Client: My target is a DUF1499 domain-containing protein from Bacteriovoracales, and my binder is a 63-residue minibinder.

Target sequence: MKRLARLSVIIAILLTTASCSKEFLIQESSSLDNFTCPSIDNCLSSKEKKASSSYIMPFKMLGATPEENIEKIASVIRKIGGYQIERNEVYLKATNEEVQLEFIFNEAAKQIEVRSQVLKQSFFSYNQGRKDIEAVRFNFFQGNF

Starting binder: MKMILEMDEDEHMEPMFAAYDIVKELLKEAGGGGASNLQVIAIATDVVYAINDIYEKYLEENQ

Co-folded model of the target and the binder:
């Protein structure tokens, strides 16, 4: 029946559109001086004001040196999997299709600053930027006693 | 006047570890014994942040 065939096509279209997602522009950065959020819509940063909805707590250092802390974050992210990692001794960027996570060591404050920017948000990926940072934090501190 | 919940790392992580254990056990009882650690952490994060937000609003309203 033609009505059933049309319904099948409509259902198939709806299923493909339901997988569509919102894309965001993000800032790529490797500098502590430029680590706040360029937009409040898709970003969290430890360099935001604590009263801001874009604030997320930095990580206190666990290793004695910047590189020890950055290497531990890299190890955690590799265990989680699914990220492309780009790093040096004081900075790490981890990117997948949905989020970009950034970690930079702040010598003056003796802490690791974090920023999360959502590149792509699907209907079912609620608050993914925060969840991904907190998953890294959870594993970063869990294995250290 | 806006009240901000000031926490050090231990004050943040204690509730996170507790919420993780609770959520993991609840998912096991609901027949979800295959839930990944990432799934459990994601739910625990939502719980902890929701509780913190409620508490901050309470402090704001009572200051």
């Amino acid at each position: 029946m033609k009505r059933l065939a049309r319904l099948s096509v409509i259902i198939a279209i709806l299923l493909t559109t339901a997988s569509c997602s919102k894309e965001f522009l993000i800032q790529e950065s490797s500098s502590l001086d430029n680590f706040t959020c360029p937009s409040i819509d898709n970003c969290l940063s430890s360099k935001e004001k604590k009263a801001s909805s874009s604030y997320i707590m930095p990580f206190k250092m666990l290793g004695a040196t910047p590189e020890e802390n950055i290497e531990k974050i890299a190890s955690v992210i590799r265990k989680i999997g699914g990220y492309q990692i780009e790093r040096n001794e004081v900075y790490l960027k981890a990117t997948n299709e949905e989020v970009q996570l950034e970690f930079i060591f702040n010598e003056a404050a003796k802490q690791i600053e974090v920023r999360s920017q959502v590149l792509k948000q699907s209907f079912f990926s609620y608050n993914q930027g925060r969840k991904d940072i907190e998953a890294v934090r959870f594993n970063f501190f869990q294995g250290n006693f | 006047m806006k009240m901000i919940l000031e926490m050090d790392e231990d004050e943040h992580m204690e509730p996170m570890f507790a919420a993780y254990d609770i959520v993991k056990e609840l998912l096991k009882e609901a027949g979800g014994g295959g839930a990944s650690n990432l799934q459990v952490i994601a739910i625990a994060t939502d719980v902890v942040y929701a509780i913190n937000d409620i508490y901050e609003k309470y402090l704001e309203e009572n200051q």

How does the binder sit?

Consultant: All structures and binding outcomes here are computed estimates, and none has been measured. Two binder helices lie against a helical stretch of the target. Binder M13, M16, F17, Y20 and I41 gather around target F138, with M13 and F17 also reaching F141. Around that hydrophobic patch, binder E6, E9, D10 and D46 form salt bridges with target K50, R137, K60 and K131, respectively, while binder H12 and Y49 hydrogen-bond to target E134. This design is our initial baseline, the running best against which each mutant is compared.

Client: What happens with M to K at position 16?

Consultant: M16, in the binder's first helix, rests against target F138. The mutant is far less likely to bind, by the model, and has no reliable placement. A charge is probably costly beside that aromatic patch.

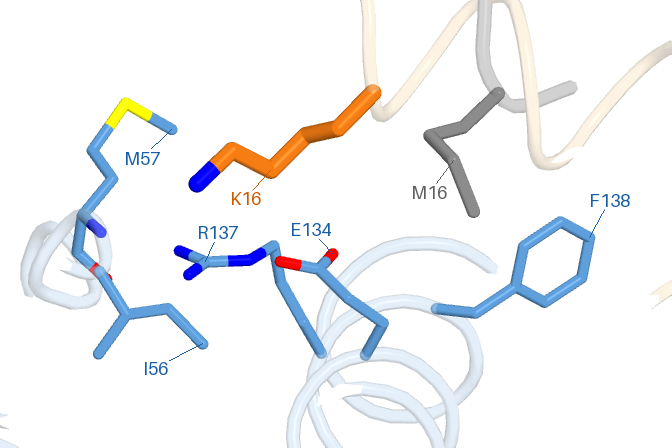
M to K at position 16, overlaid on the earlier pose near target M57, R137 and F138, with the old side chain gray, the new one orange and target residues blue. Each close-up shows one of several predicted models, with close polar atoms joined by dashes; a bond that most other predictions lack is treated as absent in the text.

Client: And A to Q at position 42?

Consultant: This second-helix alanine only grazes target K131. The swap is expected to reduce affinity, and the pose becomes uncertain. There may be too little room for glutamine.

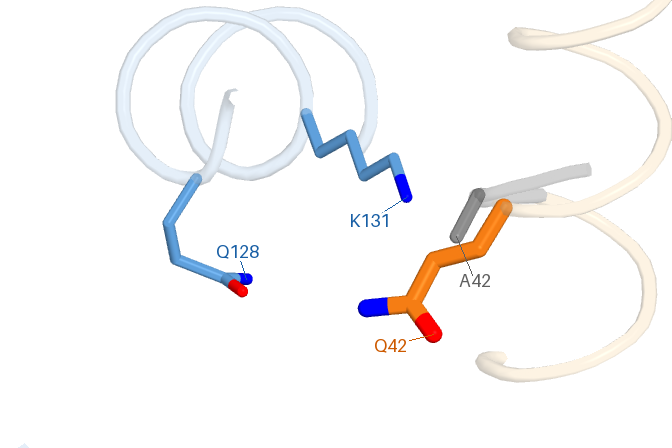
A to Q at position 42, with target Q128 and K131.

Client: How about D to N at position 46?

Consultant: D46, further along that helix, forms the salt bridge with target K131. Predicted affinity drops sharply, with no dependable pose. Asparagine has nearly the same shape but is neutral, so the lost charge is the likely cause.

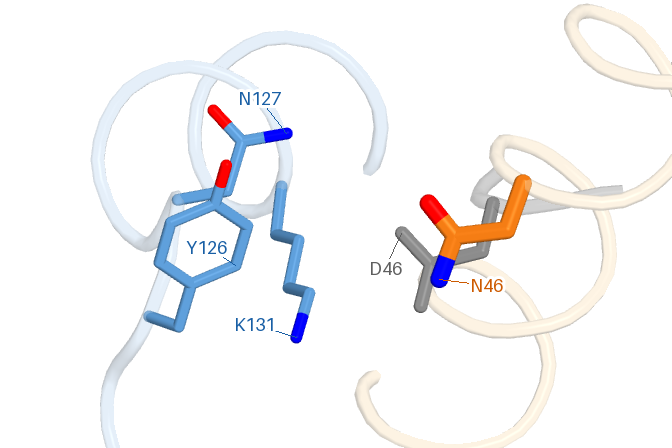
D to N at position 46, with target Y126, N127 and K131.

Client: What does F to H at position 17 do?

Consultant: F17 nestles against target F138, F141 and Q142 from the first helix. By the model, this mutant is much less likely to bind, and its position is unresolved. Histidine's smaller, more polar ring is probably a poor partner for two phenylalanines.

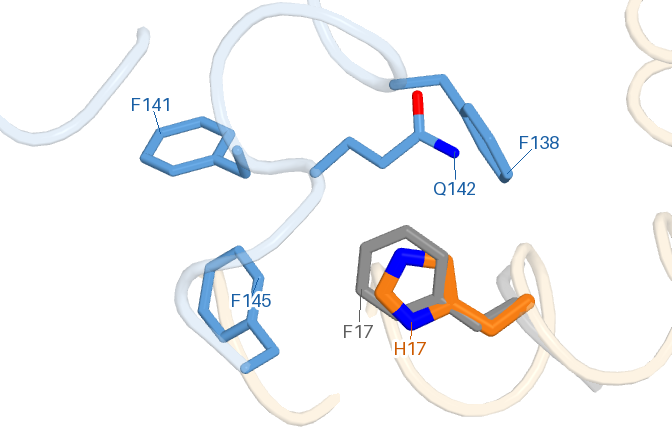
F to H at position 17, with target F138, F141, Q142 and F145.

Client: And E to F at position 9?

Consultant: E9, early in the first helix, pairs with target R137, hydrogen-bonds to the K60 backbone and touches K60 and F141. The swap is expected to reduce affinity. Phenylalanine finds no lasting contact, presumably because it cannot replace those polar links.

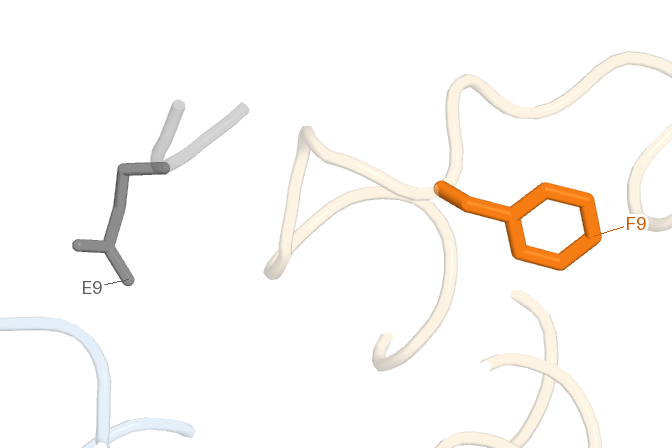
E to F at position 9, with the old binder overlaid on the new pose and no target residue close enough to draw.

Client: What about D to T at position 8?

Consultant: D8 lies in the loop before the first helix and brushes target M57. The mutant is far more likely to bind, by the model, and becomes the baseline. T8 still only brushes M57. Binder E9 gains packing with target F59 and R137 while losing it with K60, and binder T45 reaches target R130. These shifts don't readily explain so large an effect, though threonine may help settle the start of the helix.

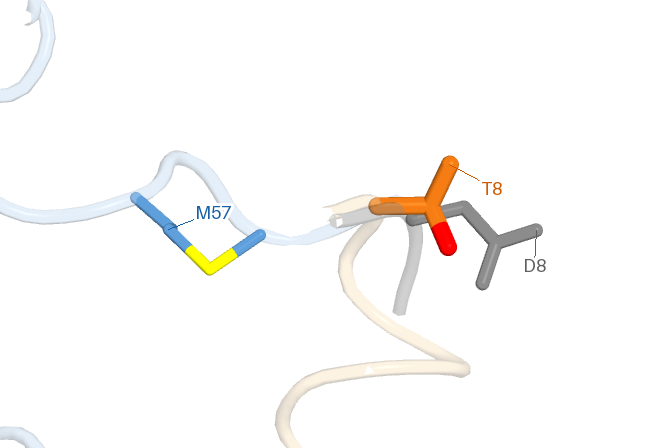
D to T at position 8, with target M57.

Client: How does H to Y at position 12 fare?

Consultant: H12, in the first helix, touches target M57 and hydrogen-bonds to E134. Expected affinity is about unchanged, so the baseline stays. Tyrosine keeps both contacts and adds packing with target E134 and R137, but binder Y49 loses its hold on E134. Gains and losses may cancel.

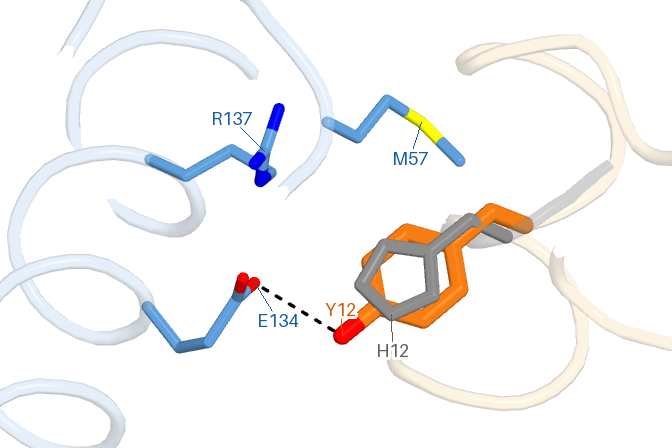
H to Y at position 12, with target M57, E134 and R137.

Client: Suppose we combine E to L at position 29, S to T at position 36 and Q to E at position 39.

Consultant: These sit in the first helix, the connecting loop and the second helix, and none has a persistent target contact. Together they are expected to reduce affinity greatly, leaving no trustworthy pose. The contacts don't explain this, and no single swap can be blamed.

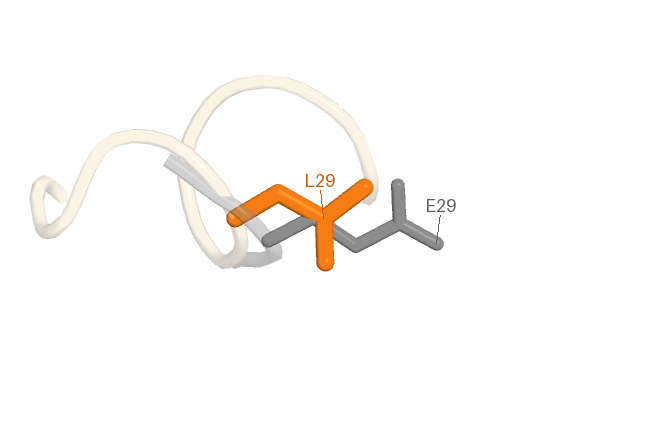
E to L at position 29, with no target residue close enough to draw.

Client: What about E to V at position 9, I to T at position 41 and T to Y at position 45?

Consultant: E9 has its polar links to target R137 and K60. On the second helix, I41 lies against target A135 and F138, and T45 against R130, K131 and E134. Binding is far less likely, by the model, which cannot settle on a placement. Lost charge, lost hydrophobic surface and added bulk could each contribute.

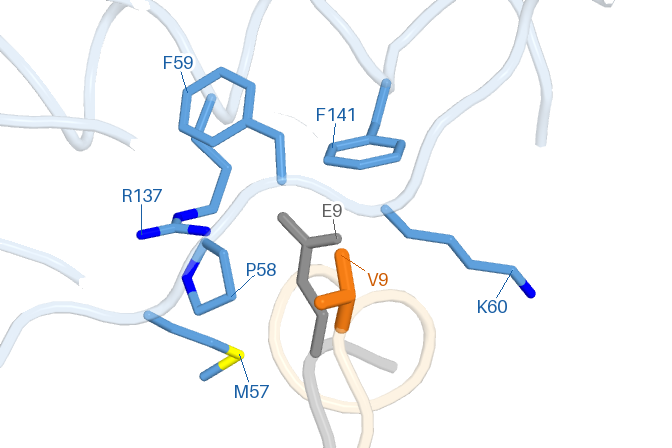
E to V at position 9, with target F59, K60, R137 and F141.

Client: And D to S at position 46?

Consultant: D46 still pairs with target K131 in the baseline. A large loss of affinity is expected, and no clear pose emerges. As with asparagine, a neutral polar group seems unable to stand in for the salt bridge.

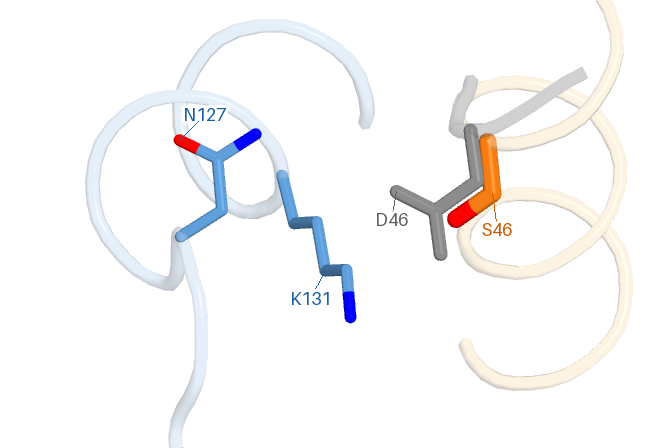
D to S at position 46, with target N127 and K131.

Client: How about L to F at position 38, I to Q at position 41 and D to E at position 46?

Consultant: All are on the second helix, where L38 meets target I80, I41 meets A135 and F138, and D46 pairs with K131. The model makes this mutant far less likely to bind and gives it no firm position. Glutamate keeps the charge, but its longer reach, the bulkier F38 or the polar Q41 could spoil the fit. Their effects cannot be separated.

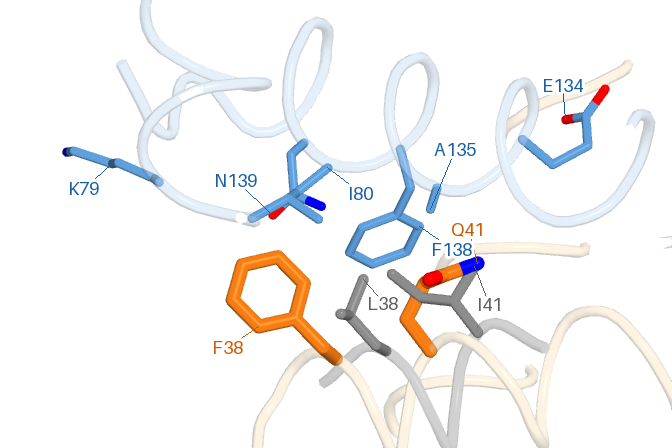
I to Q at position 41 and L to F at position 38, with target I80, A135 and F138.

Client: What does L to A at position 5 do?

Consultant: L5, in the binder's opening loop, has no regular contact with the target. The swap is expected to enhance affinity and joins T8 in the baseline. A5 tucks against target K50 and Y55, while binder E9 gains packing with target M57 and K60. The smaller side chain may let the loop lie closer.

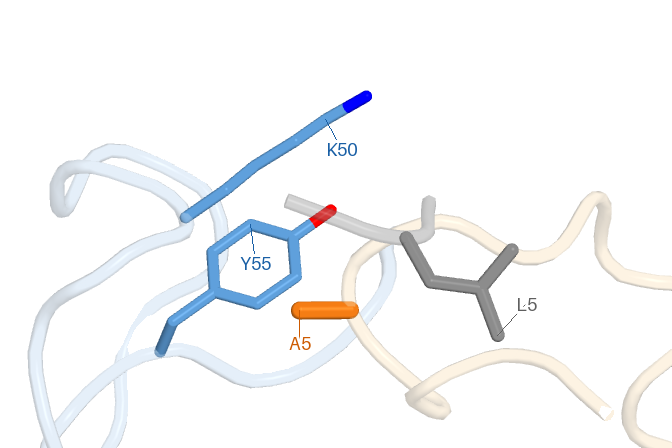
L to A at position 5, with the old binder overlaid on the new pose beside target K50 and Y55.

Client: And M to Y at position 7, H to N at position 12 and D to I at position 46?

Consultant: M7, in the same loop, skims target M57. H12 contacts target M57 and E134, and D46 pairs with K131. Expected affinity falls steeply, with no credible pose. Losing the salt bridge could suffice, given the single swaps at 46, but the other two may contribute.

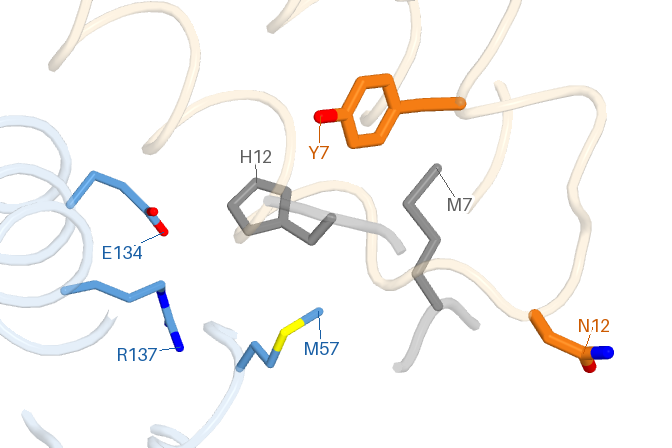
H to N at position 12 and M to Y at position 7, overlaid on the earlier pose near target M57, E134 and R137.

Client: What about E to R at position 9, N to Q at position 37 and A to S at position 42?

Consultant: E9 links to target R137 and K60 and touches M57 and F141. On the second helix, N37 hydrogen-bonds to target N139, and A42 rests against K131. The combination is much less likely to bind, by the model. Q37 keeps its bond and S42 makes one to K131, but R9 retains only packing with K60, and binder D10 loses its salt bridge to that lysine. Placing a positive charge near R137 and K60 is a plausible cause, though it isn't isolated.

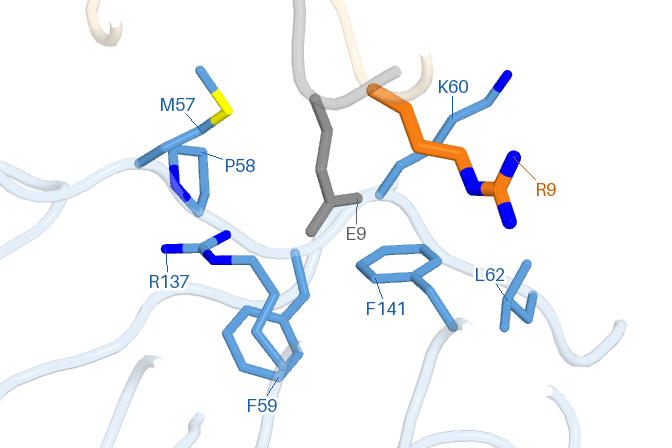
E to R at position 9, with target M57, K60, R137 and F141.

Client: And I to A at position 54?

Consultant: I54, late in the second helix, has no sustained target contact. The mutant is about as likely to bind as the baseline, by the model, so it isn't kept. Alanine makes no lasting contact either, and binder E9's loss of packing with target K60 seems to matter little.

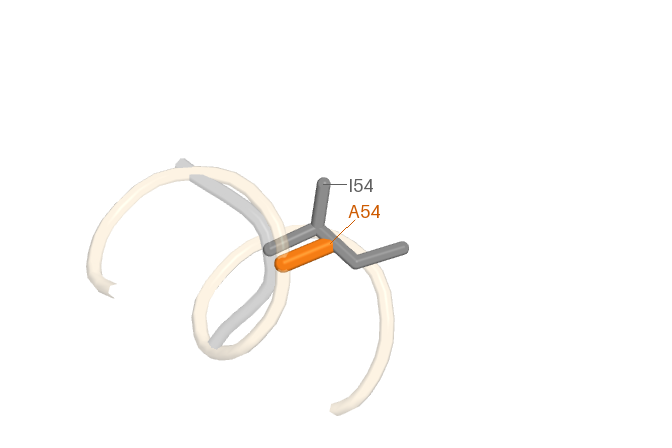
I to A at position 54, with no target residue close enough to draw.

Client: What about P to N at position 15, N to K at position 37 and I to A at position 54 together?

Consultant: P15, in the first helix, and I54 have no consistent target contact, while N37 hydrogen-bonds to target N139. This set is expected to enhance affinity, and all three enter the baseline. K37 keeps that bond, adds one to target Q142 and lies against F138. Binder M16 also picks up contact with F138, while E9 loses packing with K60. N15 and A54 stay clear of the target. Since A54 alone changes little, lysine's reach or a more regular helix without proline may be responsible.

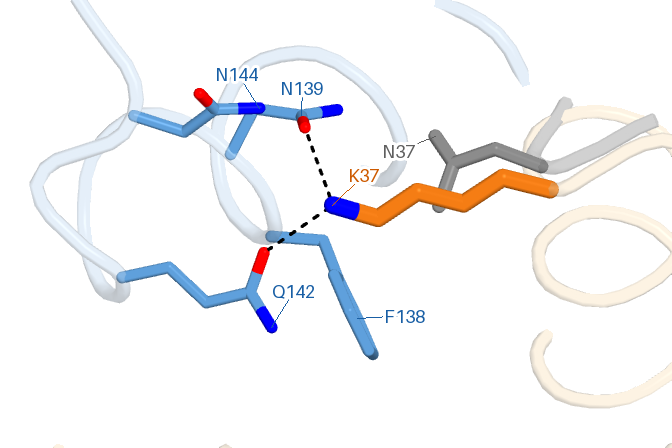
N to K at position 37, with target F138, N139 and Q142.

Client: How does Y to N at position 49 fare?

Consultant: Y49, on the second helix, both touches and hydrogen-bonds to target R130 and E134. The mutant is less likely to bind, by the model, so tyrosine stays. N49 merely touches R130, probably being too short for those bonds. Binder A5 also loses its contacts, and binder F17 lets go of target F141.

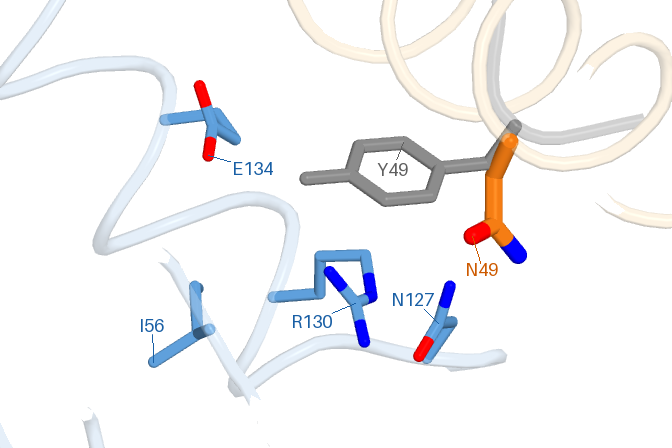
Y to N at position 49, with target R130 and E134.

Client: Which design comes out best overall?

Consultant: The baseline carrying A5, T8, N15, K37 and A54. It has a confidently predicted interface and is far more likely to bind than the starting design, by the model.

Final binder: MKMIAEMTEDEHMENMFAAYDIVKELLKEAGGGGASKLQVIAIATDVVYAINDAYEKYLEENQ

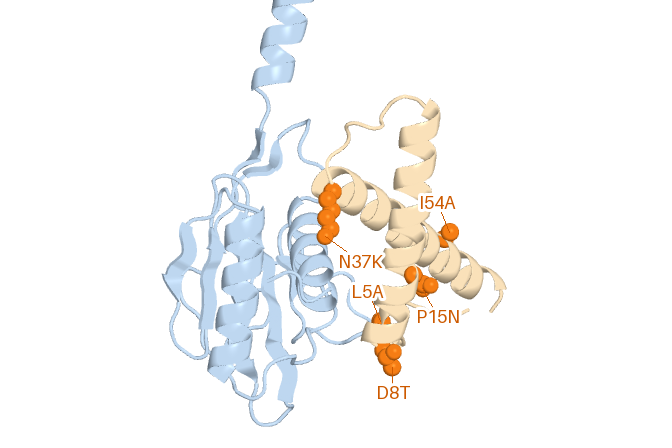
The final complex, with the target pale blue, the binder pale orange and side chains that differ from the start as orange spheres.

Client: So what does this target want from a binder?

Consultant: The predictions favor a hydrophobic face around target F138 and F141. Binder M16 and F17 have direct support from single swaps, while M13, Y20 and I41 complete the patch and L38 covers target I80. Around it, they favor acidic side chains: binder D46 for target K131, E9 for R137 and D10 for K60. Target E134 suits hydrogen-bonding rings, with tyrosine at binder position 49 and either histidine or tyrosine at 12.

In the binder's opening loop, alanine at 5 and threonine at 8 are preferred. Lysine at 37 reaches target N139 and Q142, though its predicted benefit appears only alongside other swaps. The predictions argue against charged or polar replacements at binder positions 16 and 17, removing the negative charge at 9 or 46, a long side chain at 42 and a short one at 49.